The target was a bacterial quercetin 2,3-dioxygenase.

Target sequence: MSPFRKPGRLGEGRGGTHLCPDGREKPMKTTIRKADERGAANFGWLDSRHSFSFGDYFDPAHMGFGPLRVINEDRVAPGGGFPTHPHRDMEIISYVLDGGLAHKDSTGAAGVVRPGDVQRMTAGTGVRHSEFNASDAEPAHFLQIWILPAQTGLEPGYEQKHFTPEELRGRLRLIAAPQGRDGALRIHQDAEVYATRLDRGETIRRPLAEGRGAWVQVARGALNVNGAALSAGDGLAATGPGELIIESAGEAEALLFDMAL

Starting nanobody, numbered sequentially along the chain: EVQLVESGGGLVQPGGSLRLSCTASGMISRNNDMGWYRQAPGNQRELAATIYLGGSTNYADSVKGRFTISRDKNTVYLQMNSLKPEDTAVYYCHLQQLLSFRGDEDYWGQGTQVTVSS

Predicted starting complex, target first:
């Protein structure tokens, strides 16, 4: 009578099924990326955690998910930063959680990314840029996200937009998409990026189509996703088709990537 | 210091095939992408194919379906089938190392000539 079961938090091949009695599909495959198992780098002025292989951190089980190549959670001390360095053929998104991140690049663009701001840089044929903590008194805390472009050799570009807490409250707010719909930043990949802020008791349901993968990244607080408990820094990969059910046990902030696989 | 050595270029008839290889040596980060770029006379260097960390690939539209990139450790291969005269170019091996605070570092081979001529 009770055909429904929640899986443990291990890999999907060992989990149970949560099938509803109304004749639903096979359980959606999910995999958890634990925050405390991420790669780490610490240079004094930088504390960085890598969800995927990056820099000196290499783990063949975590090399990316679809076109999503990098999710680094960085904390930069006052006065610290990344001196001028090059990028090519990458879509780079900065999502600031606390403080400010100052950007200057070889196209002459400059600005500060603060909480609620989202920056996209298309490196394309080549760009050099620097990124420093905007403050000499407070730390900066942000996510750096690299998404492979669908096409190489694009013209370099930069875009920044602001999304208020109210826009994120209780919903998935589109912040980046291939055509930049609904006021989102444009990215040059078949990927949609959403941000959300959830309070206790709020639930989001999102269908995930066949051929698509989703990555849920918890930036703050804690969430349950399809029965899996996630806390800040944790990620969850899901492969469609199916439905993502995101529930909050308290205040939480998260990103959702919906991408072609 | 990273060094890239290409081989496998040559003269081939239209419709023919060639297999390029490139071996990287030196101080190579485990986190790197490898690929092949090409440059025809009078043109800018353009991507032919890349194989990313983790095994996913990207191809220029002009070669998609005809070229296949593959990798074994520090050696990358480009299988080029159904070659056309417009594929004539110098093909360069490319390696891009991922560095957390220095951005991307690019290394290039000396190039190998591919000539497709009847």
């Amino acid at each position: 009578m009770s055909p429904f079961r929640k899986p443990g938090r291990l890999g999907e091949g060992r989990g149970g099924t949560h099938l509803c009695p109304d004749g639903r599909e096979k359980p959606m495959k999910t995999t958890i990326r634990k925050a405390d198992e991420r790669g780490a780098a610490n240079f004094g002025w930088l504390d960085s955690r890598h969800s995927f292989s990056f820099g000196d951190y290499f783990d063949p089980a975590h090399m990316g998910f679809g076109p999503l190549r990098v999710i680094n959670e960085d904390r930069v001390a006052p006065g610290g930063g990344f001196p001028t360095h090059p990028h090519r053929d990458m879509e780079i998104i900065s999502y600031v959680l606390d403080g400010g991140l100052a950007h200057k690049d070889s196209t002459g663009a400059a600005g500060v990314v603060r909480p609620g701001d989202v920056q996209r840089m298309t490196a394309g044929t080549g760009v050099r840029h620097s990124e420093f903590n905007a403050s000499d008194a407070e730390p900066a805390h942000f996510l750096q996200i690299w998404i492979l472009p669908a096409q190489t050799g694009l013209e370099p570009g930069y875009e920044q937009k602001h999304f208020t807490p109210e826009e994120l409250r209780g919903r998935l707010r589109l912040i980046a998409a291939p055509q930049g719909r609904d006021g989102a930043l444009r990215i040059h990949q078949d990927a949609e990026v959403y941000a959300t802020r959830l309070d206790r008791g709020e639930t989001i349901r999102r269908p995930l189509a066949e051929g698509r993968g989703a990555w849920v990244q918890v930036a703050r607080g804690a969430l349950n996703v399809n029965g899996a408990a996630l806390s800040a820094g944790d990620g969850l990969a899901a492969t469609g088709p199916g439905e993502l059910i995101i529930e909050s046990a308290g205040e939480a902030e998260a990103l959702l990537f919906d991408m072609a696989l | 210091e990273v060094q890239l050595v290409e081989s496998g270029g040559g003269l081939v008839q239209p419709g023919g095939s060639l297999r390029l290889s490139c071996t990287a040596s030196g101080m190579i980060s485990r986190n790197n992408d490898m690929g092949w770029y090409r440059q025809a006379p009078g043109n800018q260097r353009e991507l032919a194919a890349t194989i990313y960390l983790g095994g996913s690939t990207n191809y220029a539209d002009s070669v998609k379906g005809r070229f296949t990139i593959s990798r074994d450790k520090n050696t990358v291969y480009l299988q080029m089938n159904s070659l056309k005269p417009e594929d004539t170019a110098v093909y360069y091996c490319h390696l891009q190392q991922l560095l957390s605070f220095r951005g991307d570092e690019d290394y290039w081979g000396q190039g190998t000539q591919v000539t497709v001529s009847s």

All structures and binding effects described here were computed, and none was measured in the laboratory.

## Mutant 1: Asn31→Asp

Asn31→Asp, in the binder's CDR1, was predicted to impair binding severely. Asn31 had rested against target Ser53 and Phe54 and hydrogen-bonded to the backbone of Gly55 and Tyr57, whereas the mutant could not be placed reliably. Aspartate has nearly the same shape but is charged and lacks a side-chain hydrogen-bond donor, which probably made it a poor partner for this loop. The starting design remained the baseline.

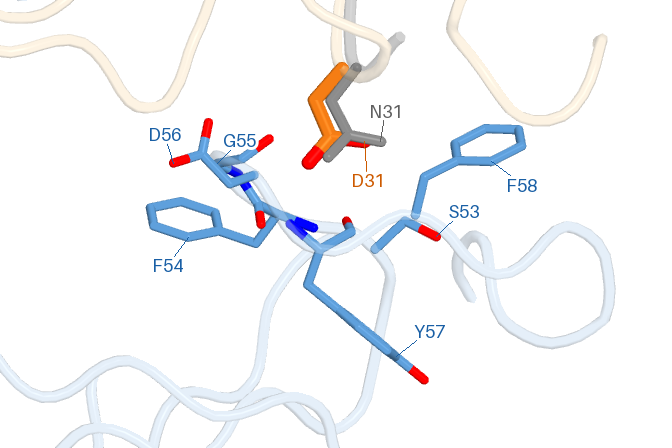
Asn31→Asp laid onto the earlier pose beside target Ser53 to Phe58, with the old side chain gray, the new one orange and target residues blue. Each close-up shows one of several predicted models, with close polar atoms joined by dashes; only those that persist from model to model count as bonds in the text.

## Mutant 2: Leu53→Glu

With Leu53→Glu in CDR2, predicted affinity was much lower, and the edit was discarded. The leucine had lain against target Met63, but the glutamate mutant had no dependable binding geometry. A carboxylate is costly to strip of water and may have been ill suited to this nonpolar neighbor.

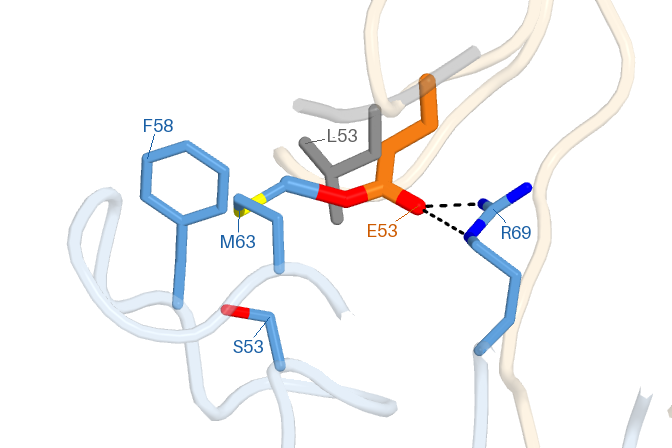
Leu53→Glu with target Ser53, Phe58, Met63 and Arg69.

## Mutant 3: Tyr52→Val

The CDR2 edit Tyr52→Val was disfavored by the calculation. Tyr52 had touched target Leu148, while valine made no consistent contact. The binder also shifted, losing the salt bridge from its Asp33 to target Arg69 and the contact of its Leu53 with target Met63. Valine was probably too short to reach the target, and the baseline stood.

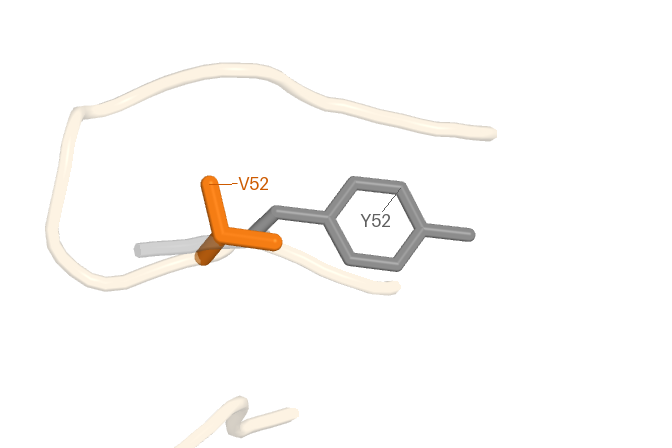
Tyr52→Val with the old binder laid onto the new pose, where no target residue is close enough to be drawn.

## Mutant 4: Gly54→His

Gly54→His, also in CDR2, was predicted to diminish binding and was not kept. The glycine had only grazed target Met63, and histidine packed against it. The added contact did not explain the outcome, although glycine permits backbone conformations that other residues adopt less easily, and the loop may have relied on that freedom.

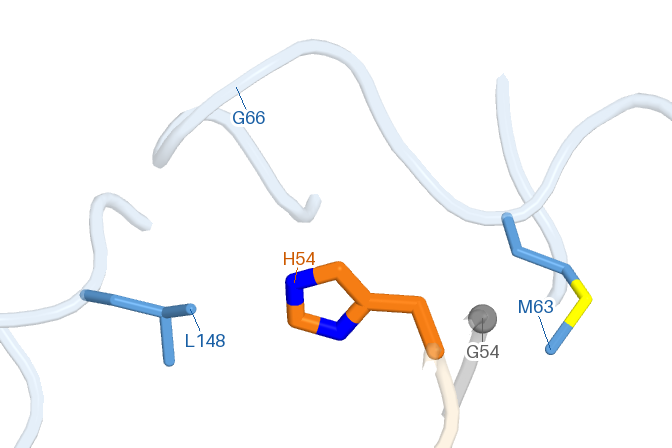
Gly54→His with target Met63, Gly66 and Leu148.

## Mutant 5: Asn31→Ser

The CDR1 mutant Asn31→Ser was predicted to bind far worse than the baseline. No trustworthy pose emerged to replace the one in which Asn31 bonded to the backbone of target Gly55 and Tyr57. Serine can donate a hydrogen bond but is shorter. Together with the aspartate result, this suggested that the site needed both the reach and the neutral amide of asparagine, which was retained.

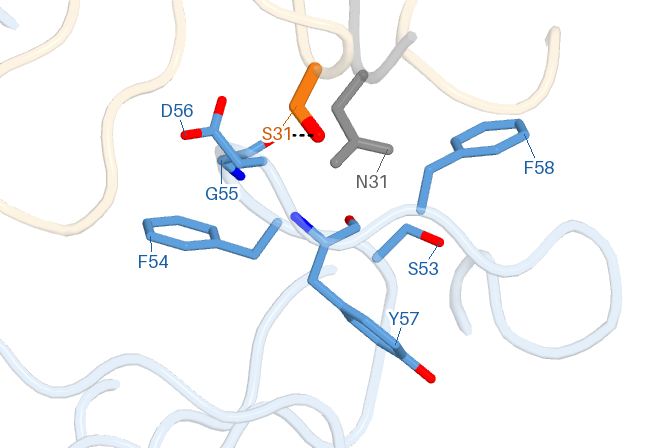
Asn31→Ser with target Ser53 to Phe58.

## Mutant 6: Arg30→Tyr

Predicted affinity was lower for Arg30→Tyr in CDR1, so the baseline was unchanged. Arg30 had lain against target Phe58, and the mutant's placement was uncertain. Arginine offers an aromatic ring a flexible aliphatic stem and a flat cationic tip, a combination that the stiffer, neutral tyrosine may not have replaced.

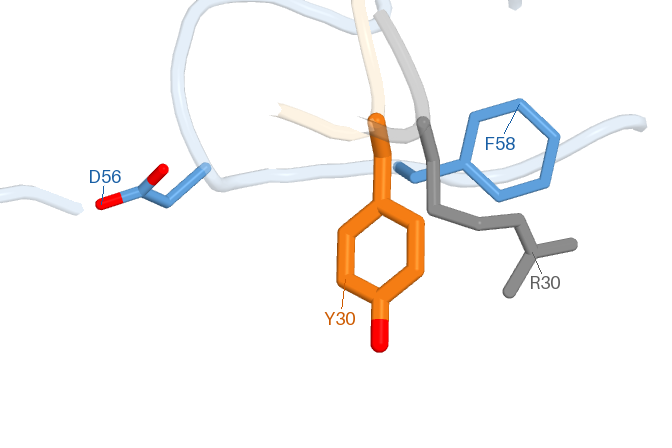
Arg30→Tyr with target Asp56 and Phe58.

## Mutant 7: Tyr52→Phe

Tyr52→Phe in CDR2 was strongly disfavored by the calculation and was dropped. The edit removed only a hydroxyl, yet the complex could no longer be modelled with confidence. Tyrosine's packing against target Leu148 did not account for so large an effect. Taken with the valine result, it hinted that the position preferred a long side chain with a polar end.

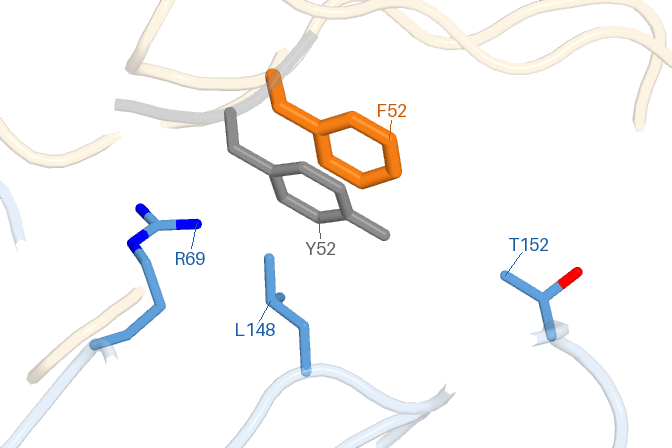
Tyr52→Phe with target Arg69, Leu148 and Thr152.

## Mutant 8: Asp106→Leu

In CDR3, Asp106→Leu was predicted to diminish binding sharply. Asp106 had packed against target Arg88 and formed a salt bridge with it, and the mutant found no reliable pose. Leucine is similarly branched but cannot pair with a charge, so the salt bridge was probably an important anchor. The aspartate stayed.

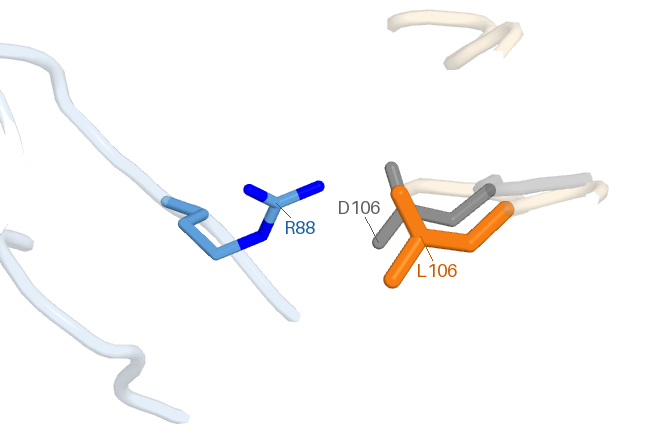
Asp106→Leu laid onto the earlier pose beside target Arg88.

## Mutant 9: Arg102→Phe

Arg102→Phe in CDR3 was predicted to impair binding. The arginine had only brushed target His85 and Pro86, whereas phenylalanine packed against target Phe43. Elsewhere, binder Asp33 lost its salt bridge to target Arg69, and binder Tyr52 left target Leu148. The new aromatic contact apparently did not make up for these losses, and the starting design remained the baseline.

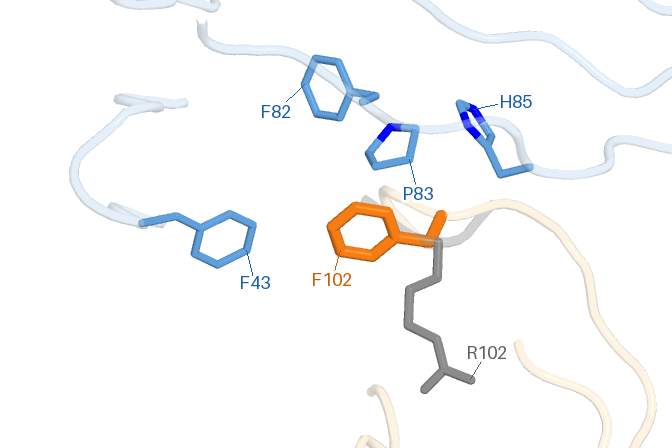
Arg102→Phe with target Phe43, Phe82, Pro83 and His85.

## Mutant 10: Asp104→Asn

The CDR3 edit Asp104→Asn was predicted to improve binding, and this mutant became the baseline. Asp104 had touched target His87 and shared a backbone-to-backbone hydrogen bond with Pro86. Asparagine kept that bond, added hydrogen bonds to His87 and the Arg88 backbone, and packed against Trp146. A neutral amide can both donate and accept hydrogen bonds and is easier to bury than a carboxylate, which probably suited this site.

The pose also shifted. In the binder's framework, Tyr37 came to rest on target Thr152, and Arg45 and Leu47 formed backbone hydrogen bonds with target Thr152 and Ala150, respectively. Binder Tyr52 and Leu53 gave up their respective contacts with target Leu148 and Met63.

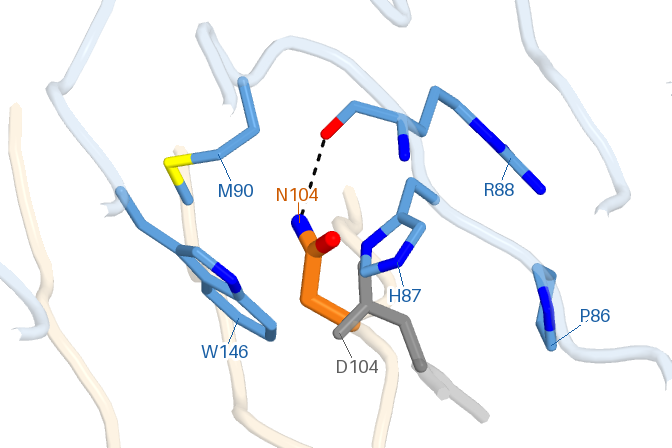
Asp104→Asn with target Pro86, His87, Arg88, Met90 and Trp146.

## Mutant 11: Tyr52→Arg

Tyr52→Arg in CDR2 was predicted to boost binding greatly and joined Asn104 in the baseline. In the shifted pose, Tyr52 had packed against target Met63, Gly64 and Arg69 and hydrogen-bonded to the Gly66 backbone. Arginine preserved all of this except the Arg69 contact, while the backbone bonds from binder Arg45 and Leu47 disappeared.

These contacts did not explain the large gain. Arginine did, however, share with tyrosine the combination of length and a hydrogen-bonding tip that valine and phenylalanine lacked, although those were tested on the starting design.

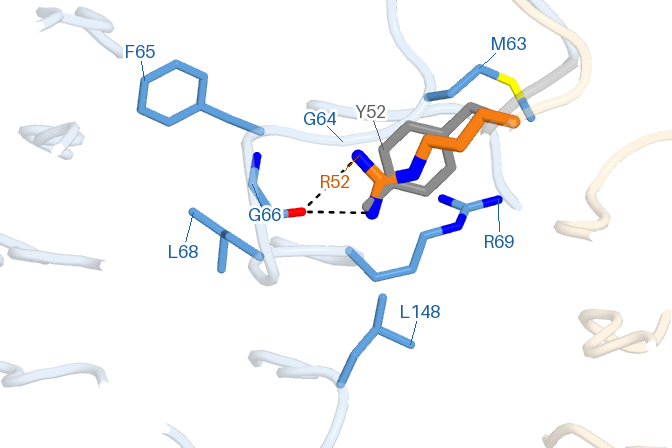
Tyr52→Arg with target Met63, Gly64, Phe65, Gly66, Leu68, Arg69 and Leu148.

## Mutant 12: Arg102→Tyr

The CDR3 mutant Arg102→Tyr was predicted to bind worse and was set aside. In this baseline, Arg102 formed salt bridges with target Asp74 and Glu131, hydrogen-bonded to Gln144 and packed against Phe82 and His85. Tyrosine kept the packing and reached target Leu46, but made none of the polar interactions. Binder Phe101 also lost contact with target Phe82, although the backbone bonds from binder Arg45 and Leu47 returned. The acidic site most likely needed a positive charge, which neither aromatic replacement supplied.

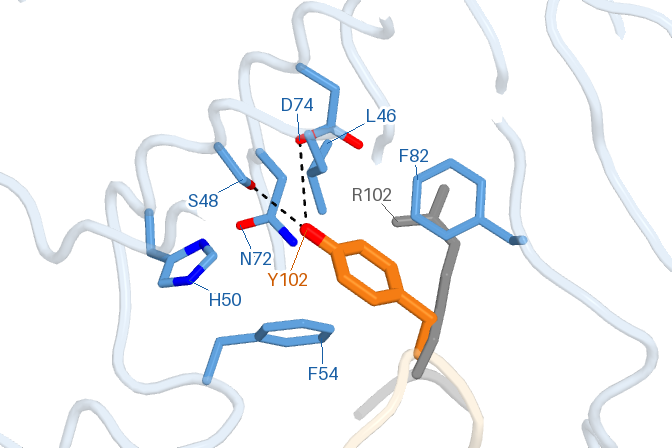
Arg102→Tyr with target Leu46, Ser48, His50, Phe54, Asn72, Asp74 and Phe82.

## Mutant 13: Phe101→Trp

For Phe101→Trp in CDR3, predicted affinity was lower than that of the baseline. Both side chains packed against target Phe43, Trp45, Phe82 and Pro83, so the contacts gave no clear reason. The larger indole may have fitted this aromatic cluster less comfortably, and phenylalanine was retained.

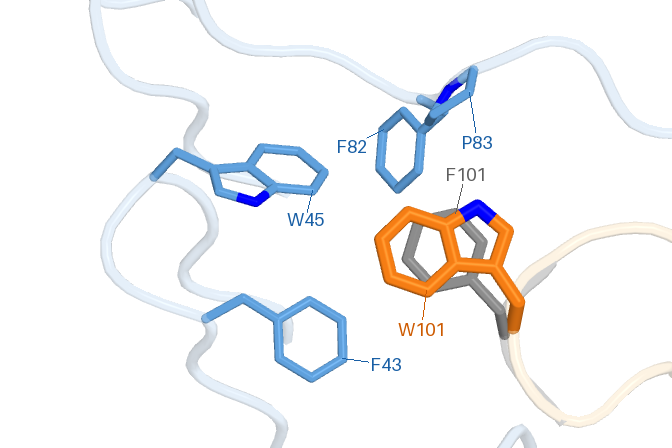
Phe101→Trp with target Phe43, Trp45, Phe82 and Pro83.

## Mutant 14: Leu53→Gly

Leu53→Gly in CDR2 was favored by the calculation and was carried forward. Leu53 had by then been resting on target Phe58, whereas glycine made only glancing contact with target Met63. Binder Glu105 gained a salt bridge to target Arg88, and binder Arg52 lost its contact with target Gly64. Removing the side chain may have let the binder settle more favorably. This suggested that leucine's packing was dispensable, and that the earlier glutamate had suffered from its charge.

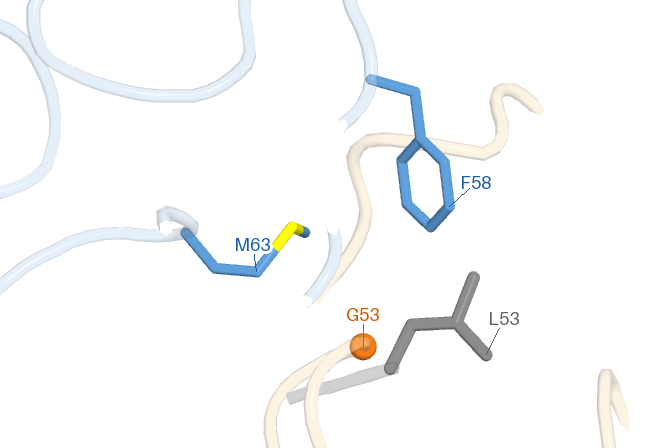
Leu53→Gly with target Phe58 and Met63.

## The resulting design and the target's preferences

The best design combined Tyr52→Arg, Leu53→Gly and Asp104→Asn. It was predicted to bind far better than the starting nanobody, and its interface was modelled with confidence.

Final sequence: EVQLVESGGGLVQPGGSLRLSCTASGMISRNNDMGWYRQAPGNQRELAATIRGGGSTNYADSVKGRFTISRDKNTVYLQMNSLKPEDTAVYYCHLQQLLSFRGNEDYWGQGTQVTVSS

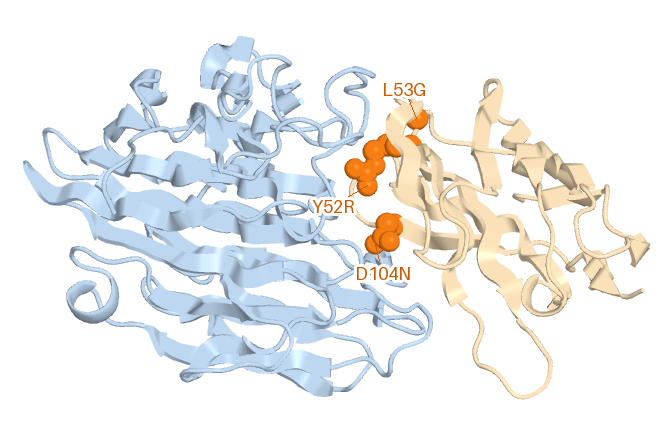
The whole final complex, with the target pale blue, the binder pale orange and the side chains changed by Tyr52→Arg, Leu53→Gly and Asp104→Asn as orange spheres.

CDR3 carried most of the modelled interface. There the predictions favored phenylalanine at binder position 101 for the target's aromatic cluster, arginine at 102 for target Asp74 and Glu131, a neutral amide at 104 for target His87 and the adjacent backbone, and an acid at 106 for target Arg88. Binder Leu98, Leu99 and Glu105 added contacts, as did framework Tyr37 and Trp108 against target Thr152, but these positions were not varied.

In CDR1, the predictions favored arginine at 30 against target Phe58 and asparagine at 31 for the backbone of target Gly55 and Tyr57. In CDR2, they favored glycine at 53 and 54 and a long hydrogen-bond donor at 52. Arginine did best there, even though it lay near the like charge of target Arg69.

The calculations argued against acids at binder positions 31 and 53, serine at 31, purely nonpolar side chains at 52 and 106, aromatic replacements for the arginines at 30 and 102, and added bulk at 54 and 101. Overall, they favored well-matched charges and hydrogen bonds over additional packing.